Mutating a nanobody against a Kribbella endonuclease

The target is a DNA/RNA non-specific endonuclease from Kribbella: MPIIELSTEEPDHKELLSRPPPDSTIRVDEQFLYDTDRAGRVVRAKAVLDVLDLKHPRDTRAQRALDDKLPGDHAGHIFARIFRGPIGKMNLTPMVGNSVNLSAYKKAENAWRAALEAGSEVEVQIDLVYRSDKNRPDLIAVRYSIDSVVTQLTIRNARQGRRGNTDAGS

The starting nanobody, numbered sequentially rather than by an antibody scheme, is: QVQLVESGGGLVQAGGSLRLSCAASRSLYLLLLIGWYRQAPGKQRELVADILVDGNTEYADSVKGRFTIARDNAKNTAYLQMNSLKPEDTAVYYCNAITTDKRVKELWGQGTQVTVSS

Every structure and binding outcome here is a computer prediction, not a measurement.

1. Problem: The binder's V104, in CDR3, rests against target D127 and V129. Does predicted binding get worse or better with V104I? Solution: Most likely neither. Isoleucine keeps both partners, while binder Y29 and T100 lose contact with target R143 and D127 respectively. The extra carbon seems to fit without adding anything, so the starting design remains the parent.

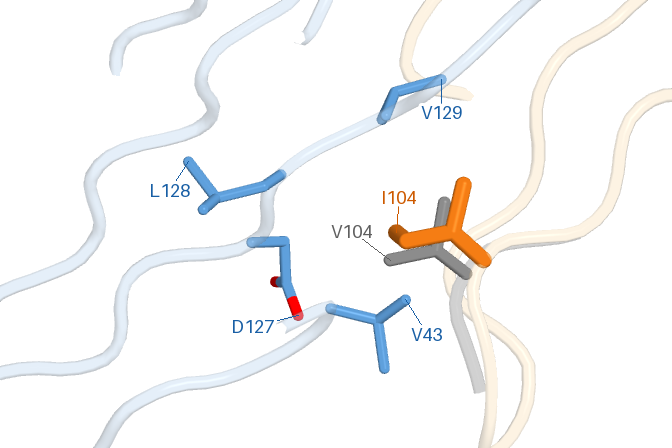
V104I near target D127 and V129, with the old side chain gray, the new one orange and target residues blue. Dashes in these pictures mark polar contacts in a single prediction; the discussion ignores those that don't recur across predictions.

2. Problem: In CDR3, binder I98 lies against target V129, and binder E106 forms a salt bridge with target R131. Would you expect I98L+E106W to loosen the binder's hold? Solution: Yes, the predicted hold is far looser, and the mutant is dropped. L98 still meets V129, and W106 lies against V129 and R131, but the salt bridge is gone, as is binder N96's hydrogen bond to R131. Depriving the arginine of both polar partners is a plausible cause, though the two mutations cannot be judged separately.

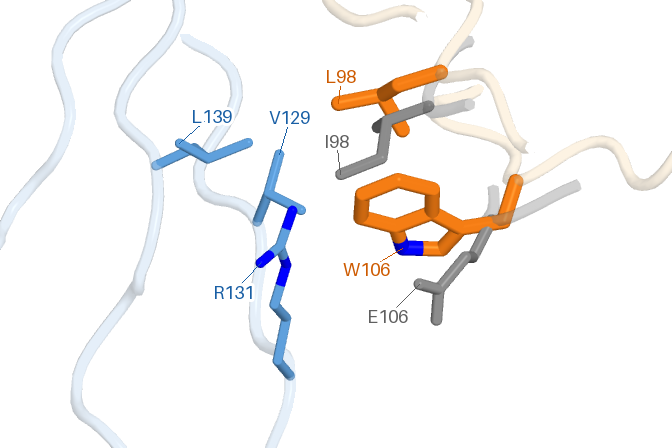
I98L+E106W with target V129, R131 and L139.

3. Problem: Binder D54, in CDR2, only grazes target T154. Does D54Q leave binding unchanged? Solution: No, predicted binding goes up. Q54 lies against target L153 and hydrogen-bonds to the backbone of T154. The backbone of binder L32 also bonds to T154, and binder V53 meets target Q152, although binder N56 loses its bond to target R156. Glutamine is longer than aspartate and can donate a hydrogen bond, which probably lets it engage this strand's backbone. This mutant becomes the parent.

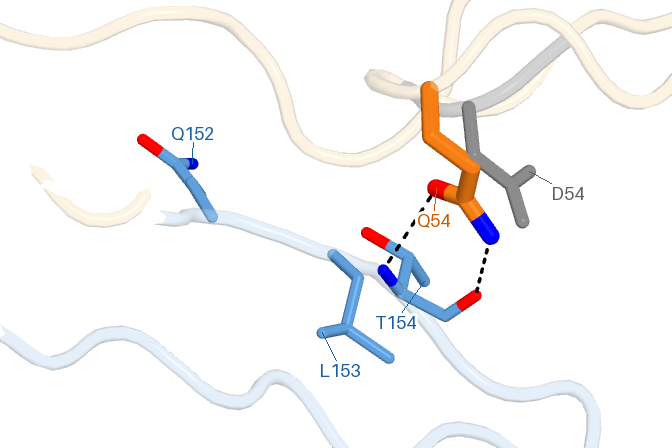
D54Q beside target Q152, L153 and T154.

4. Problem: Binder Y29, in CDR1, now only brushes target R143, while binder V53, in CDR2, sits against target Q152 and L153. We need a binder at least as good as the parent. Does Y29F+V53I clear that bar? Solution: Yes, and it is predicted to surpass it. F29 has no lasting contact, I53 keeps both partners, and binder I98 gains target L139. A larger hydrophobic side chain at 53 may cover the strand better, but neither mutation is tested alone. Both are carried forward.

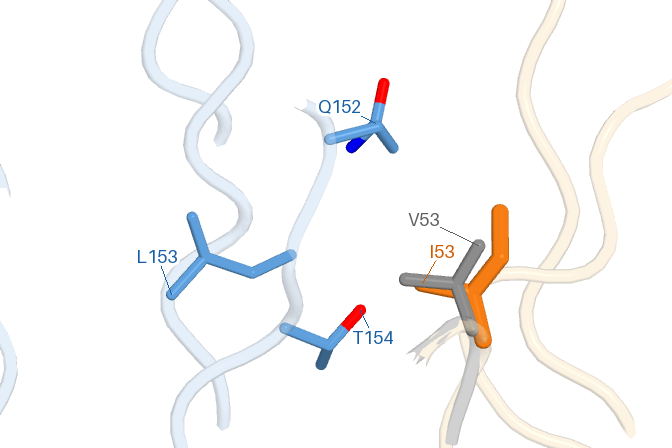
V53I beside target Q152, L153 and T154.

5. Problem: Binder L52, in CDR2, lies against target T154 and R156. Characterise the effect of L52F on binding. Solution: Very unfavourable: predicted binding suffers greatly. F52 touches the same two residues, but the binder moves on the target, and its L32 picks up contact with T154. The contacts alone do not explain the loss; perhaps the rigid ring cannot fit where leucine does without displacing the binder. L52 stays.

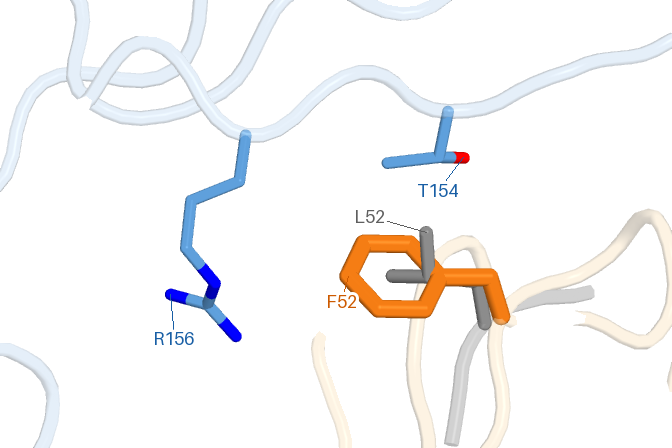
L52F with target T154 and R156.

6. Problem: Binder L32, in CDR1, touches target A141 and Q152, and its backbone hydrogen-bonds to target T154. Is binding likely to get worse or better with L32P? Solution: Better, by prediction. P32 sits against A141 and T154 and keeps the backbone bond. The binder resettles, bringing its F29 against target R143 and Q152 and its L30 backbone into a hydrogen bond with Q152. Binder I98 and V104 lose target L139 and V129 respectively. Proline restricts the backbone and may hold CDR1 in a shape that suits these strands. This is the new parent.

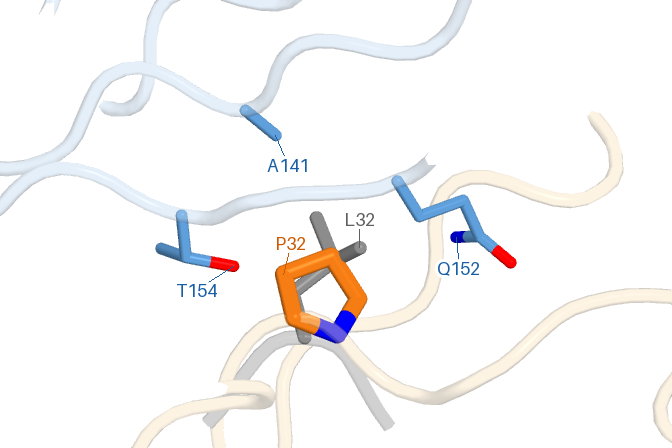
L32P among target A141, Q152 and T154.

7. Problem: Binder T57, in CDR2, makes only glancing contact with target R156 and N165. Would you expect T57E to loosen the hold? Solution: No, the predicted hold is about the same. E57 skims R156 without forming a salt bridge. Binder N56 gains a backbone bond to R156, and binder Q54 loses contact with target L153. A nearby opposite charge seems to offer little unless the two actually pair. The parent stands.

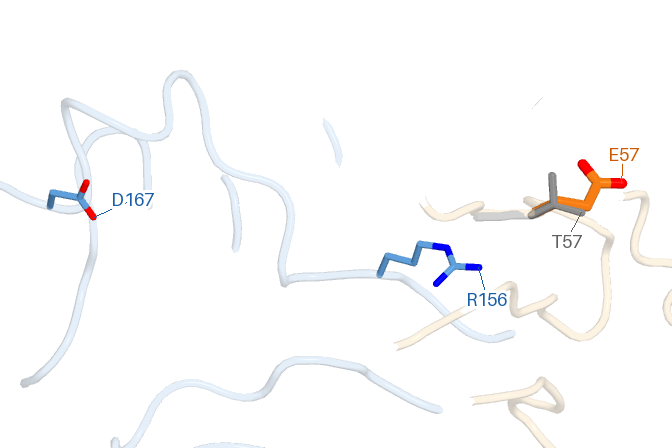
T57E near target R156 and D167.

8. Problem: Binder D50, in CDR2, forms a salt bridge with target R156. Does D50N leave binding unchanged? Solution: Yes, essentially unchanged in the prediction. N50 hydrogen-bonds to R156 instead. Binder Q54 gains a bond to the backbone of target Q152, and the backbone of binder T57 gains one to target D167. Binder E58 no longer lies against R156 but keeps its salt bridge, which may be why a neutral partner at 50 suffices. The parent keeps D50.

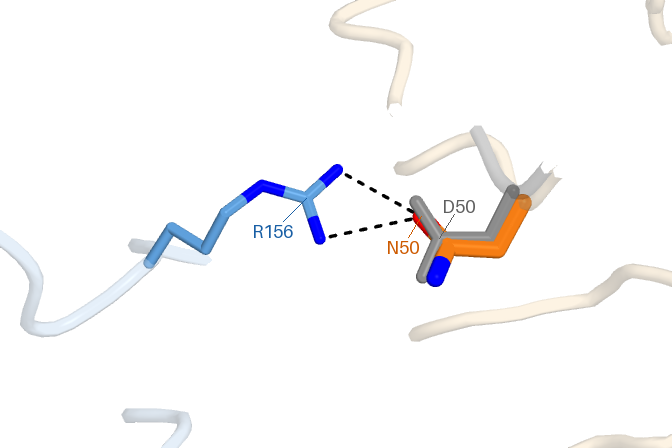
D50N with target R156.

9. Problem: Binder I53 rests against target Q152 and L153, and binder V104 against target D127. Does I53H+V104K at least match the parent? Solution: No, it is predicted to fall short. H53 keeps Q152 and hydrogen-bonds to target T154 but loses L153, while K104 finds no stable partner, even in the acidic D127. The binder shifts and gains a few contacts, but its F29 leaves Q152 and its P32 loses target A141 and the bond to T154. The disturbed CDR1 may explain the decline, and either mutation could be responsible. Neither is kept.

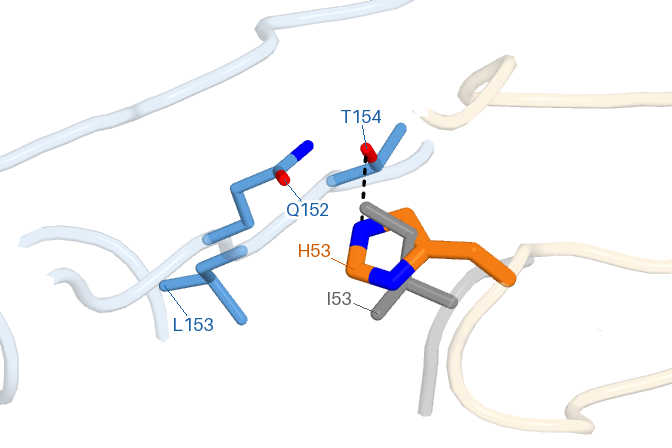
I53H beside target Q152, L153 and T154.

10. Problem: In CDR2, binder N56 just grazes target R156, and binder Y59 has no lasting contact. How would you characterise the effect of N56Y+Y59V? Solution: Neutral: predicted binding is about the same. Y56 only brushes target V100 and R156, and V59 stays out of contact. Both positions appear too peripheral for these changes in size to matter. The parent is retained.

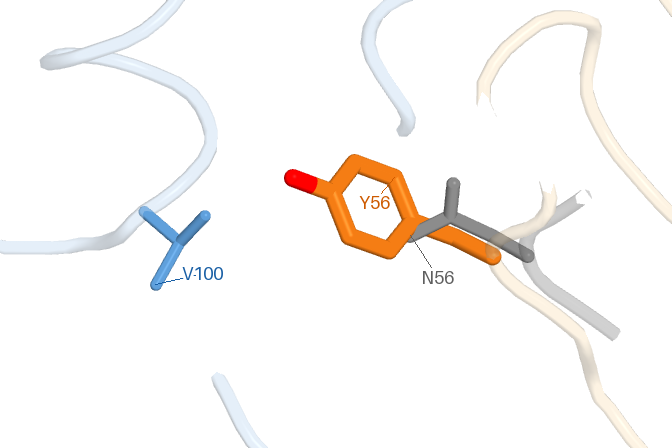
N56Y near target V100.

11. Problem: Binder P32 sits against target A141 and T154, with a backbone bond to the latter, and binder I98 touches target V129. Does predicted binding get worse or better with P32D+I98E? Solution: Far worse. D32 hydrogen-bonds to T154 but leaves A141, while E98 gives up V129 for target L139 and a salt bridge with target R131. The binder moves, its F29 loses target R143 and Q152, and its L30 loses the backbone bond to Q152. Placing charges against nonpolar surface and freeing the CDR1 backbone may both cost more than the bridge repays. The pair is discarded.

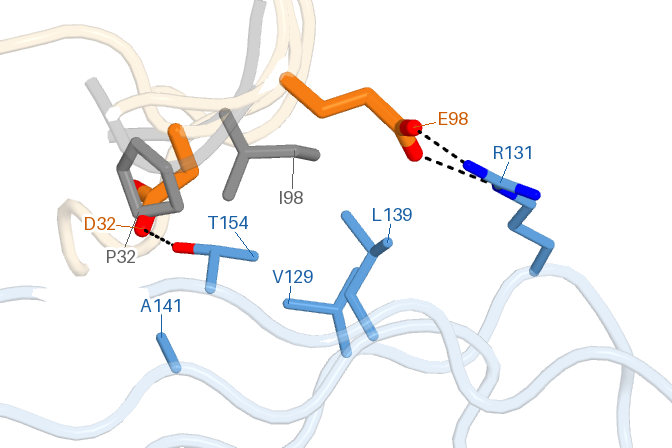
P32D+I98E with target V129, R131, L139, A141 and T154.

12. Problem: Binder Y59 makes no regular contact, and binder I98 lies against target V129. Would you expect Y59F+I98V to loosen the hold? Solution: No, the modelled hold hardly changes. F59 remains off the interface, and V98 still reaches V129. A slightly smaller branched hydrophobic residue appears sufficient at 98. The parent stays as it is.

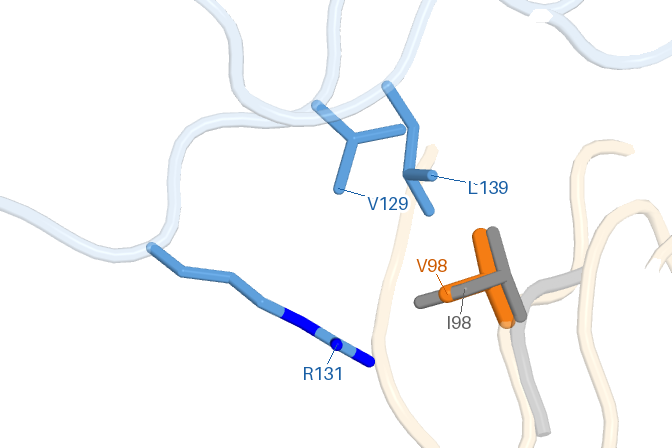
I98V near target V129, R131 and L139.

13. Problem: Binder L30, in CDR1, lies against target Q152 and hydrogen-bonds to it through its own backbone. Does L30Q leave binding unchanged? Solution: Yes, as far as the prediction can tell. Q30 loses the packing but keeps the bond, while binder Q54 gains contact with target T154 and binder E58 bonds to target N165. The backbone probably matters more than the side chain here. The mutation is not adopted.

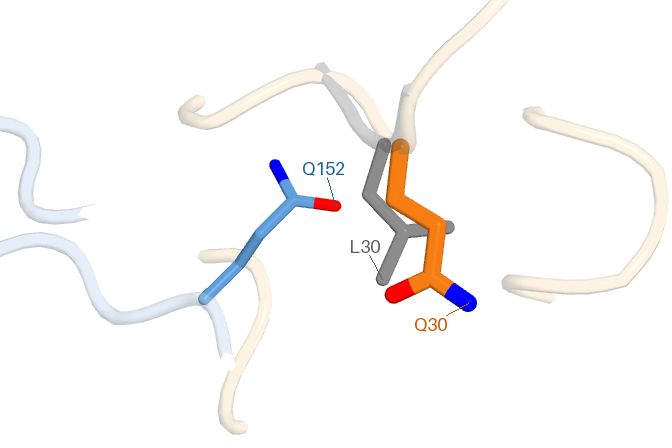
L30Q beside target Q152.

14. Problem: Binder N96, in CDR3, hydrogen-bonds to target R131. Is N96D at least as good as the parent? Solution: Yes, it is predicted to match it, without displacing it. D96 turns the hydrogen bond into a salt bridge. R131 already pairs with binder E106, so a second acid may add little, especially as a charged group is harder to pull out of water.

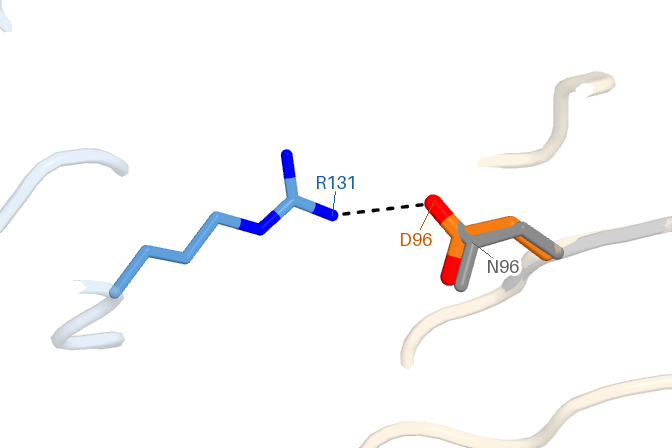
N96D with target R131.

15. Problem: Binder E58, in CDR2, lies along target R156 and forms a salt bridge with it, and binder V104 touches target D127. Characterise the effect of E58D+V104I. Solution: Neutral: computed binding is much as before. The shorter D58 leaves R156 and pairs with target R163, while I104 touches D127 and target V43. One bridge replaces another, and R156 still has binder D50, which may explain the tolerance. The parent is unchanged.

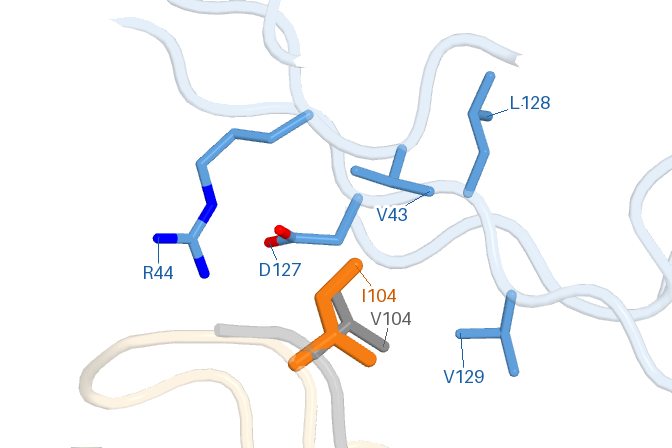
V104I near target V43, R44, D127 and V129.

16. Problem: Binder P32 contacts target A141 and T154, and binder I98 contacts target V129. Should we expect worse or better binding from P32Y+I98F? Solution: Much worse, the prediction says. Y32 leaves T154, hydrogen-bonds to target D127 and lies against D127, V129 and A141. F98 spreads over target V129, R131 and L139. The binder shifts and its K102 pairs with target D35, but its F29 and L30 lose the contacts they gained with L32P. The two rings touch more residues, yet together they probably push CDR1 out of place. Neither is carried forward.

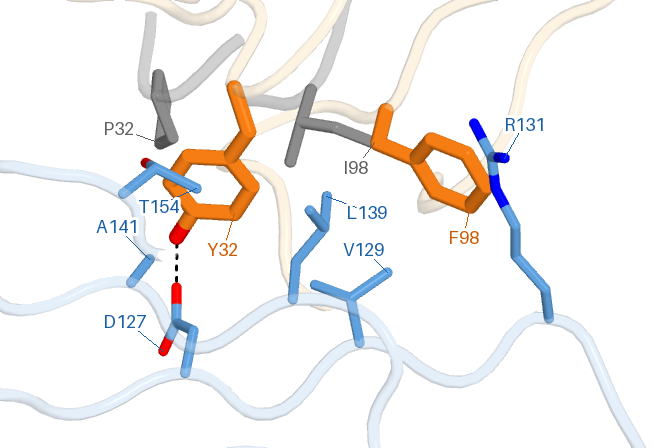
P32Y+I98F with target D127, V129, R131, L139, A141 and T154.

17. Problem: Binder V104 rests against target D127. Would you expect V104M to loosen the hold? Solution: Yes, the predicted hold loosens, so V104 stays. M104 makes no lasting contact, and the binder moves. Its I98 gains target L139 and its K102 pairs with target D35, but its F29 and L30 both lose target Q152. Since isoleucine is tolerated and lysine also loses contact, this position seems to suit compact, branched side chains over long, flexible ones.

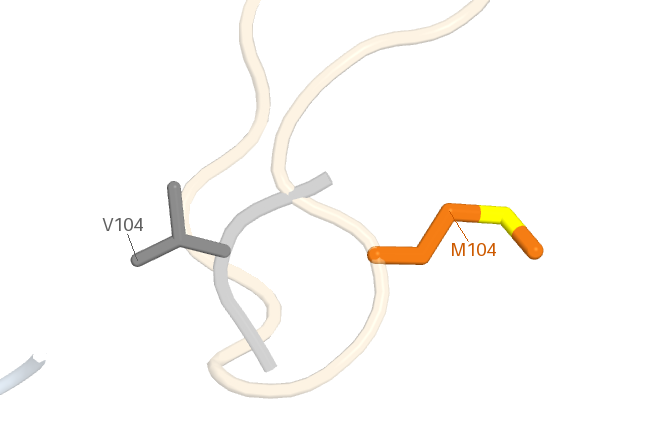
V104M with the old binder laid onto the new pose and no target residue close enough to be drawn.

The best design is mutant 6, which carries Y29F+L32P+V53I+D54Q. It has a confidently modelled interface and is predicted to bind far better than the start: QVQLVESGGGLVQAGGSLRLSCAASRSLFLLPLIGWYRQAPGKQRELVADILIQGNTEYADSVKGRFTIARDNAKNTAYLQMNSLKPEDTAVYYCNAITTDKRVKELWGQGTQVTVSS

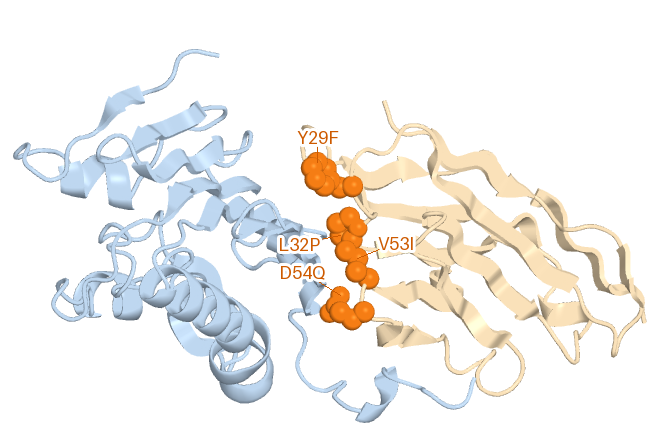
The final complex, with the target pale blue, the binder pale orange and side chains that differ from the start as orange spheres.

What does this target want? The predictions favour a binder that follows its strand from Q152 to R156. On the binder, that means proline at 32, leucine at 52, a branched hydrophobic residue at 53 and a glutamine at 54 that reaches the strand's backbone. CDR1 should sit so that F29 meets target R143 and Q152 and the backbone at 30 bonds to Q152.

The predictions also favour polar partners for two target arginines: binder D50 and E58 for R156, and binder N96 and E106 for R131. Position 50 or 96 can be either asparagine or aspartate. Valine or isoleucine suits binder positions 98 and 104, against target V129 and D127. Binder L33 against target L139, and the backbone bonds from binder T100 and K102 to target R44, complete the interface but are not tested by mutation. Binder positions 56, 57 and 59 tolerate the changes tried.

The predictions argue against phenylalanine at 52 and long, flexible side chains at 104. With less certainty, because the mutations come in pairs, they also disfavour acids or aromatic rings at 32 and 98, histidine at 53, and giving up the acid at 106.